The target was the bacterial Type I-E CRISPR-associated protein Cse2/CasB.

Target sequence: MSTAQQQAQDEPSREAGFVNGIIKRCRDDNGLAARLRRADNPATEYQSWEALAAWNVDLERDDQRLPFATVAAAIARAKAETNGILSMGRAIAACYDDGNQSDQAKARLRRLLACDDLPELCRILRPLLTLIESRVAQPLDYVRLLKQLRQFGMALRKGDDVWKQNIKAQWAQEFYGHKVETGEAA

Starting minibinder: QSLRDQIRRLLRRIRRLMRMVRSGDPDFFDEIDDFIDEDIADLFRRNPSVFNQFEDLFFEYLENAAFMTDEEILRFLRRLRRRLRRLLRRA

In silico complex, binder last:
């Protein structure tokens, strides 16, 4: 095994490094957390730019700035202590008593799936992530969400409609899908 | 703290927010974001049954806030105030 392969295998993804770093920094710095909570509102997002740039986020590219800003704001708003395992689609369903059978939950999912550009998507995510923070105690998988948003943005940049629809399919699968993930006999 | 006391505090903050919009206060967006992220989120967390009465109003505001005029923002705040007053009468 070469040293380069060892180093690549040991390093976290950019998304994981960002998420874990933001969690740590918000825990240690309430002023930074306040500025990052404002990253998903165009009127206040400038308050987050110093921090995002320090994480090498290209503020001139919507397919970088918007995903990182959206997830940073969600982390700060939730006062997240760790990355969780709750996917976005599952989290939407968890906000409602009837879960993925709730007509209201289905309407929220349909609005998300109707988005065709990244600014619109991130606008829709703001109320959804606010709702999830207020109704769901289980921590969100911010790393997964950040990867999905970046991939959605890259698909748009490349004009790859299949890739875009695959990201939407992931959210739908997270919302509607249910599997027993263990070898449990019962 | 009782639901009544919580609603009264929210109504006081709305009054301040409306004054800030009318005066063009540069801190308005910071204040309304804190109000939503802290006070409103806390209302929903503590009172799940209240959530349905306000959900659509907040989704409409949050989705569109970047494009709203001052008059549209004031209209949102008036609608929120009216629903909170109605809730207060029932609490």
């Amino acid at each position: 095994m070469s040293t380069a392969q060892q180093q690549a295998q040991d390093e976290p993804s950019r998304e994981a490094g960002f998420v874990n770093g933001i969690i740590k920094r918000c825990r240690d710095d309430n002023g930074l957390a306040a500025r990052l909570r404002r990253a998903d509102n165009p009127a206040t997002e400038y308050q987050s730019w110093e921090a995002l740039a320090a994480w090498n986020v290209d503020l001139e590219r919507d397919d970088q700035r918007l995903p990182f800003a959206t997830v940073a704001a969600a982390i700060a708003r939730a006062k997240a202590e760790t990355n969780g395992i709750l996917s976005m689609g599952r989290a939407i369903a968890a906000c409602y008593d009837d879960g993925n059978q709730s007509d209201q939950a289905k309407a929220r999912l349909r609005r998300l799936l109707a988005c065709d550009d990244l600014p619109e998507l991130c606008r829709i995510l703001r109320p959804l992530l606010t709702l999830i923070e207020s109704r769901v105690a289980q921590p969100l998988d911010y790393v997964r969400l950040l990867k999905q948003l970046r991939q959605f943005g890259m698909a748009l940049r490349k004009g790859d409609d299949v890739w875009k629809q695959n990201i939407k399919a992931q959210w739908a699968q997270e919302f509607y899908g249910h599997k027993v993930e263990t070898g449990e006999a019962a | 703290q009782s639901l009544r006391d919580q609603i009264r505090r929210l109504l006081r903050r709305i009054r301040r927010l409306m004054r800030m919009v009318r005066s063009g206060d540069p801190d308005f967006f910071d204040e309304i974001d804190d109000f939503i992220d802290e006070d409103i989120a806390d209302l929903f967390r503590r009172n799940p049954s209240v959530f349905n009465q306000f959900e659509d109003l907040f989704f409409e505001y949050l989705e569109n806030a970047a494009f709203m005029t001052d008059e549209e923002i004031l209209r949102f705040l008036r609608r929120l105030r009216r629903r909170l007053r109605r809730l207060l009468r029932r609490a």

All the structures and binding effects that follow were predicted by a model, and none was measured at the bench.

## Mutant 1

D34K, D37N and E63D together scored far below the starting design, our first template. Originally, binder D34 formed salt bridges with target R37 and R38, binder D37 with target R77, and binder E63 with target R111. The mutant could not be placed reliably, perhaps because it offered these arginines less negative charge.

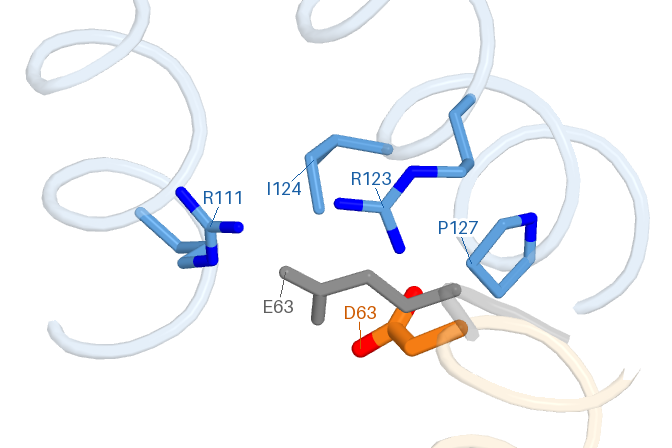
E63D near target R111, R123, I124 and P127, with the old side chain gray, the new one orange and target residues blue. These views use one predicted model apiece and draw its polar contacts as dashes; a bond that most other predictions lack is treated as absent in the text.

## Mutant 2

E55V, D56S and A65V were computed to be strongly unfavorable, with no dependable binding position. Binder E55 and D56 had both paired with target R108, and E55 also hydrogen-bonded to target Y96 and Q104. Removing both acids was a plausible cause, since binder A65 had only grazed the target.

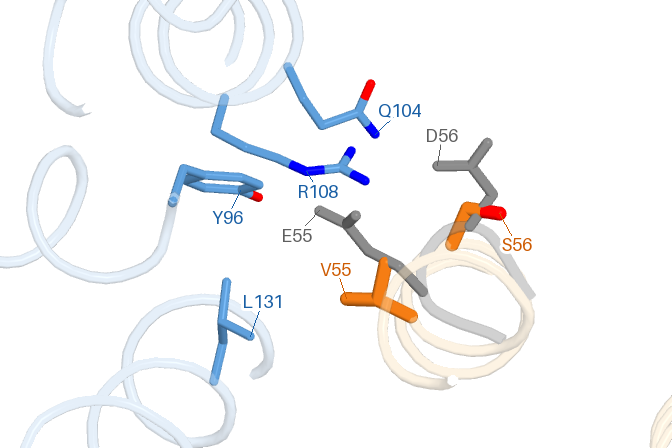
E55V and D56S laid onto the template's pose, near target Y96, Q104, R108 and L131.

## Mutant 3

A41V scored above the template. In the binder's second helix, alanine had scarcely reached target E133 and S134. Valine rested against S134, suggesting that its extra carbons filled a small gap, and binder P48 gained a backbone hydrogen bond to target R135. This mutant became the template.

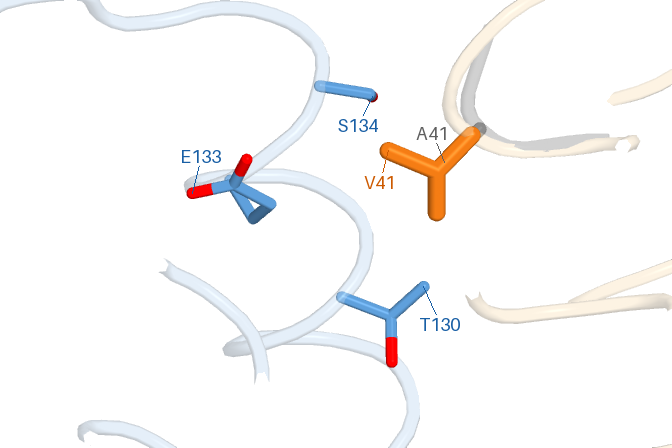
A41V beside target T130, E133 and S134.

## Mutant 4

E63Q scored about level with the template and was not kept. Glutamine, in the binder's third helix, still lay against target I124 but lost the salt bridge to target R111 and a backbone hydrogen bond to target R123. Apparently the charge here mattered little.

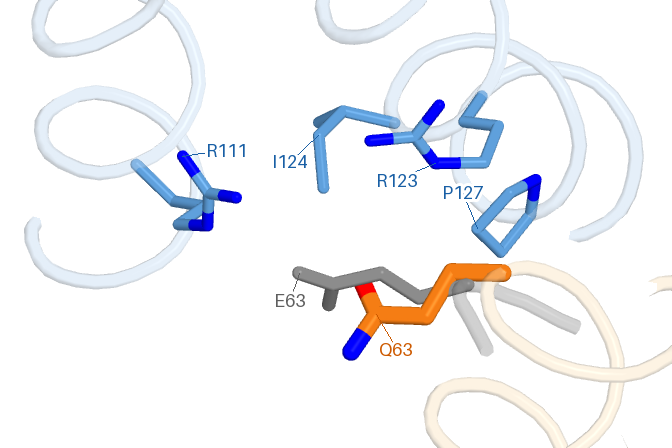
E63Q among target R111, R123, I124 and P127.

## Mutant 5

On its own, D34L was computed to be unfavorable. Leucine only brushed target R37, where aspartate had bridged both R37 and R38, and binder D37 lost its hold on R37 too. This positively charged patch seemed to need an acid.

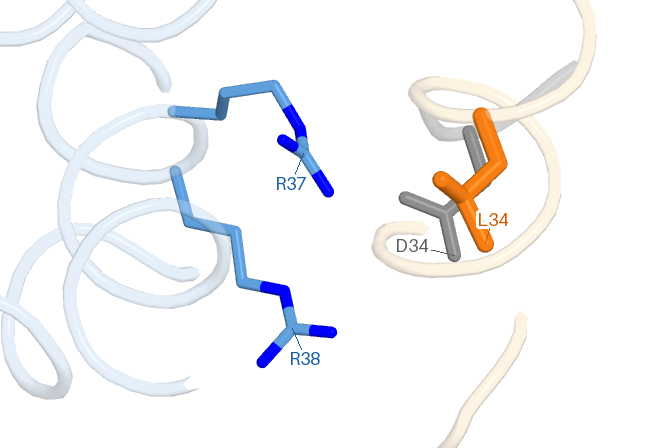
D34L facing target R37 and R38.

## Mutant 6

Combining D27E with D34L scored below the template. Binder position 27, in a loop, made no lasting target contact with either acid. Leucine again gave up both salt bridges, the likely source of the loss.

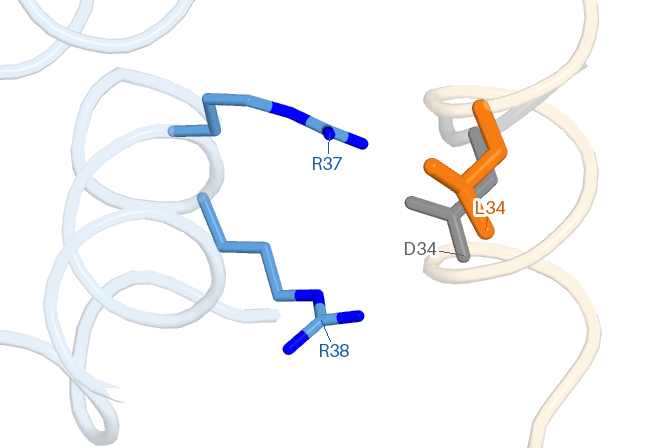
D34L with target R37 and R38.

## Mutant 7

R45A, E55N and E63D scored far below the template, and the model found no convincing complex. Binder R45 had paired with target E133, binder E55 with target R108, and binder E63 with target R111. Two charges vanished and the third was shortened, so no single edit could be blamed.

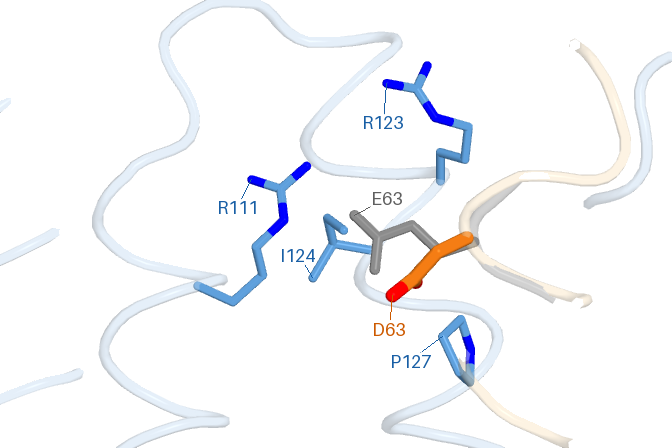
E63D laid onto the template's pose, near target R111, R123, I124 and P127.

## Mutant 8

The pair D27E and E63F was computed to be favorable. Phenylalanine gave up the salt bridge but lay against target R111, R123 and I124. Nearby, binder F59 reached target I124, and binder N64 hydrogen-bonded to target R123.

Arginine has a hydrocarbon stem as well as a charged tip, and a ring can cover that stem. With binder E27 still uninvolved, this packing was the likelier explanation, though E63F was never tested alone. Both edits entered the template.

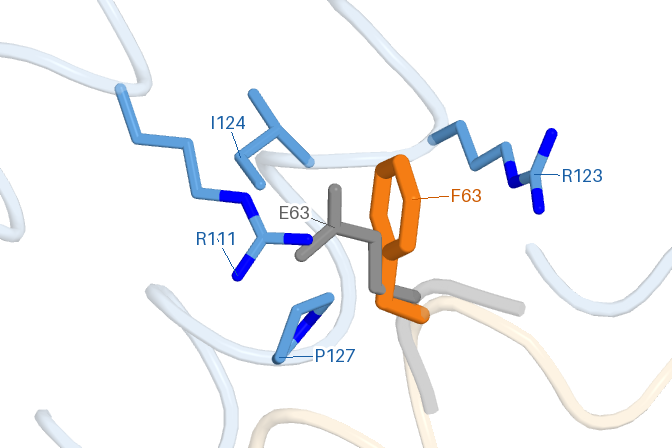
E63F among target R111, R123, I124 and P127.

## Mutant 9

With D56G and F59E, the design scored below the template. Binder F59 had nestled among target R108, I124, P127, L128 and L131. Glutamate gained salt bridges to target R108 and R111 but lost I124 and L128, probably a poor trade on such a nonpolar patch. Binder position 56 remained peripheral, although glycine may have loosened its helix.

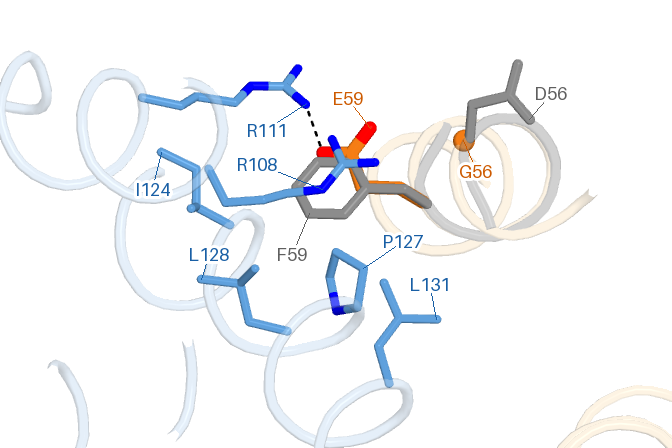
F59E and D56G near target R108, R111, I124, P127, L128 and L131.

## Mutant 10

F29E, F59E and F63L proved strongly unfavorable in the computation. Binder position 29 lost its close fit against target A43, and binder E59, despite its salt bridges, retained packing only with target P127. Binder L63 kept the ring's partners, which pointed toward the two glutamates as the larger problem.

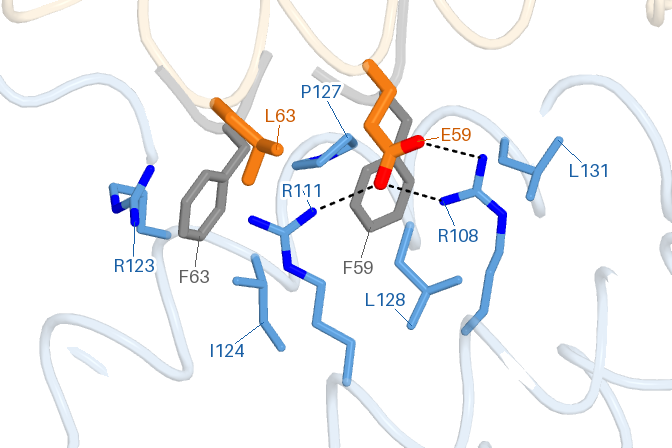
F59E and F63L near target R108, R111, R123, I124, P127, L128 and L131.

## Mutant 11

R45H with L62F scored far below the template. Binder R45 had held target E133 and S134, whereas histidine, shorter and mostly neutral, just skimmed S134. Binder position 62 shifted from target P127 and T130 to R126 and P127, while binder F44, F51 and F59 each lost a contact. The broken salt bridge or the bulkier ring could have been responsible.

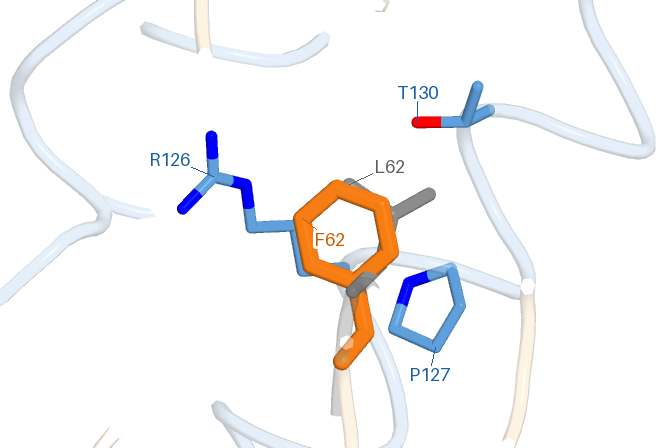
L62F beside target R126, P127 and T130.

## Mutant 12

Together, R45K, F59I and F63W were computed to be unfavorable. Binder K45 preserved the salt bridge to target E133, and binder W63 touched target R111, I124 and P127. Binder I59, however, no longer reached target I124, L128 or L131, suggesting that being hydrophobic was not enough there without phenylalanine's reach.

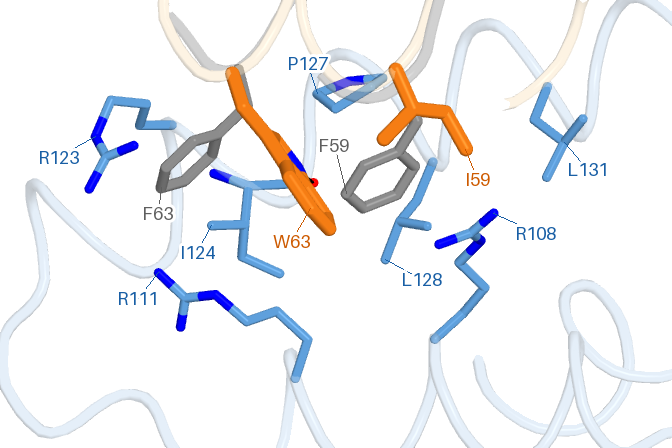
F63W and F59I near target R108, R111, R123, I124, P127, L128 and L131.

## Mutant 13

Far below the template was where D33A and L62I scored. Binder D33 had hydrogen-bonded to target N41 and paired with target R126. Alanine did neither, and binder D37 also lost its bridge to target R77. Because binder I62 kept leucine's partners, the missing acid was the stronger suspect.

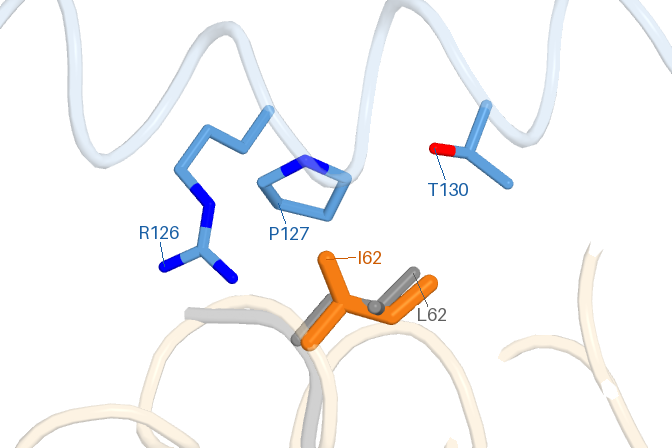
L62I beside target R126, P127 and T130.

## Mutant 14

The combination of D33F, E60Y and F63Y was computed to be very unfavorable. Binder F33 leaned on target N41 and T44 but could not supply aspartate's polar bonds, again a likely cost. Binder Y63 hydrogen-bonded to target R111 and stayed against R123 and I124, while binder position 60 never settled on the target.

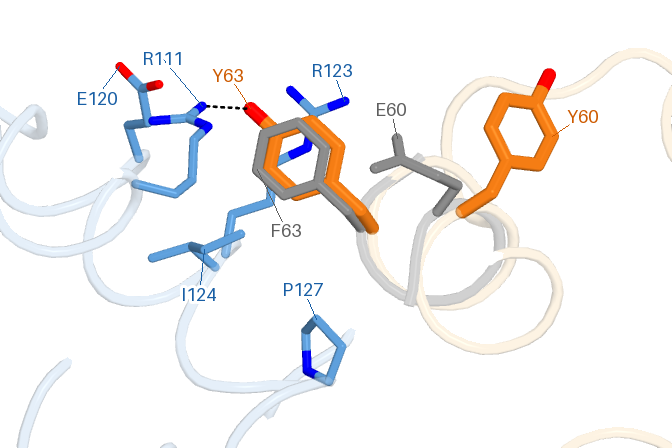
F63Y and E60Y near target R111, E120, R123, I124 and P127.

## Mutant 15

R45K, F59E and F63M scored below the template. Binder K45 still paired with target E133, but binder M63 lost target R111 and R123. Binder E59 once more exchanged much of its packing for salt bridges. Thinner coverage of the nonpolar patch was a reasonable explanation.

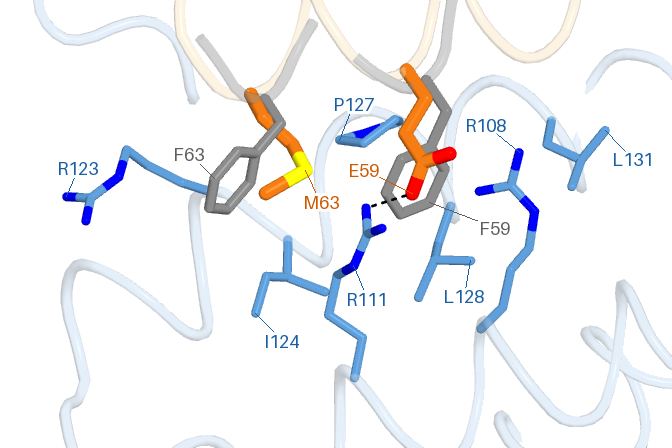
F59E and F63M near target R108, R111, R123, I124, P127, L128 and L131.

## Mutant 16

I32A, R45K and R81E scored above the template, and all were kept. Binder K45 lay along target E133 and S134, retaining the salt bridge but not the hydrogen bonds to their backbone. Binder L62 gained a backbone hydrogen bond to target R126. Binder positions 32 and 81 had no regular target partner before or after, so the contacts did not clearly explain the gain.

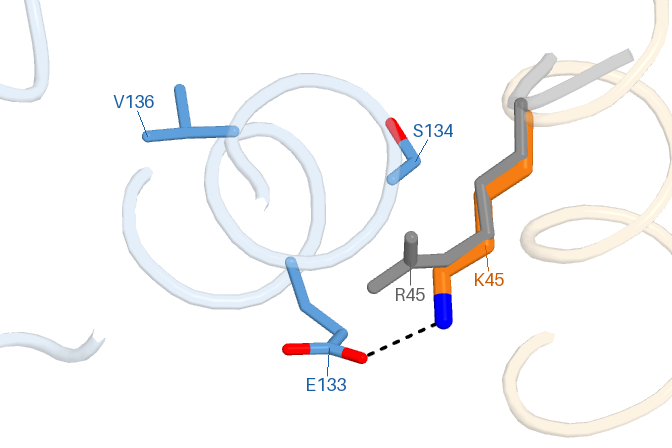
R45K beside target E133, S134 and V136.

## The overall design

The best design was mutant 16, carrying D27E, I32A, A41V, R45K, E63F and R81E. It scored far above the start, with a confidently predicted interface.

Final sequence: QSLRDQIRRLLRRIRRLMRMVRSGDPEFFDEADDFIDEDIVDLFKRNPSVFNQFEDLFFEYLFNAAFMTDEEILRFLRRLERRLRRLLRRA

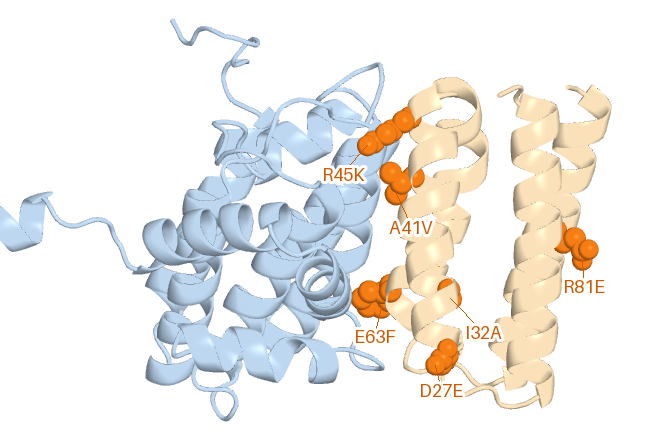
The final complex, with the target pale blue, the binder pale orange and side chains that differ from the start as orange spheres.

What did this target want? On the binder's second helix, the predictions favored acids: D30 and D34 facing target R38, D34 and D37 facing target R37, D37 also reaching target R77, and D33 meeting target N41 and R126. Further along, they favored valine at binder position 41 and a long, positive side chain at 45, against target E133 and S134.

On the third helix, they favored hydrophobic coverage: binder F51 against target Y96 and L131, and binder F59, L62 and F63 over the target's surface from R123 to L131, with binder E55 pairing with target R108 alongside. Only positions 34, 41 and 63 were edited alone, so the other preferences were less certain.

The predictions argued against stripping the acids from binder positions 33, 34 or 55, dropping the positive charge at 45, or trading the ring at 59 for a smaller or charged side chain, even one that made new salt bridges.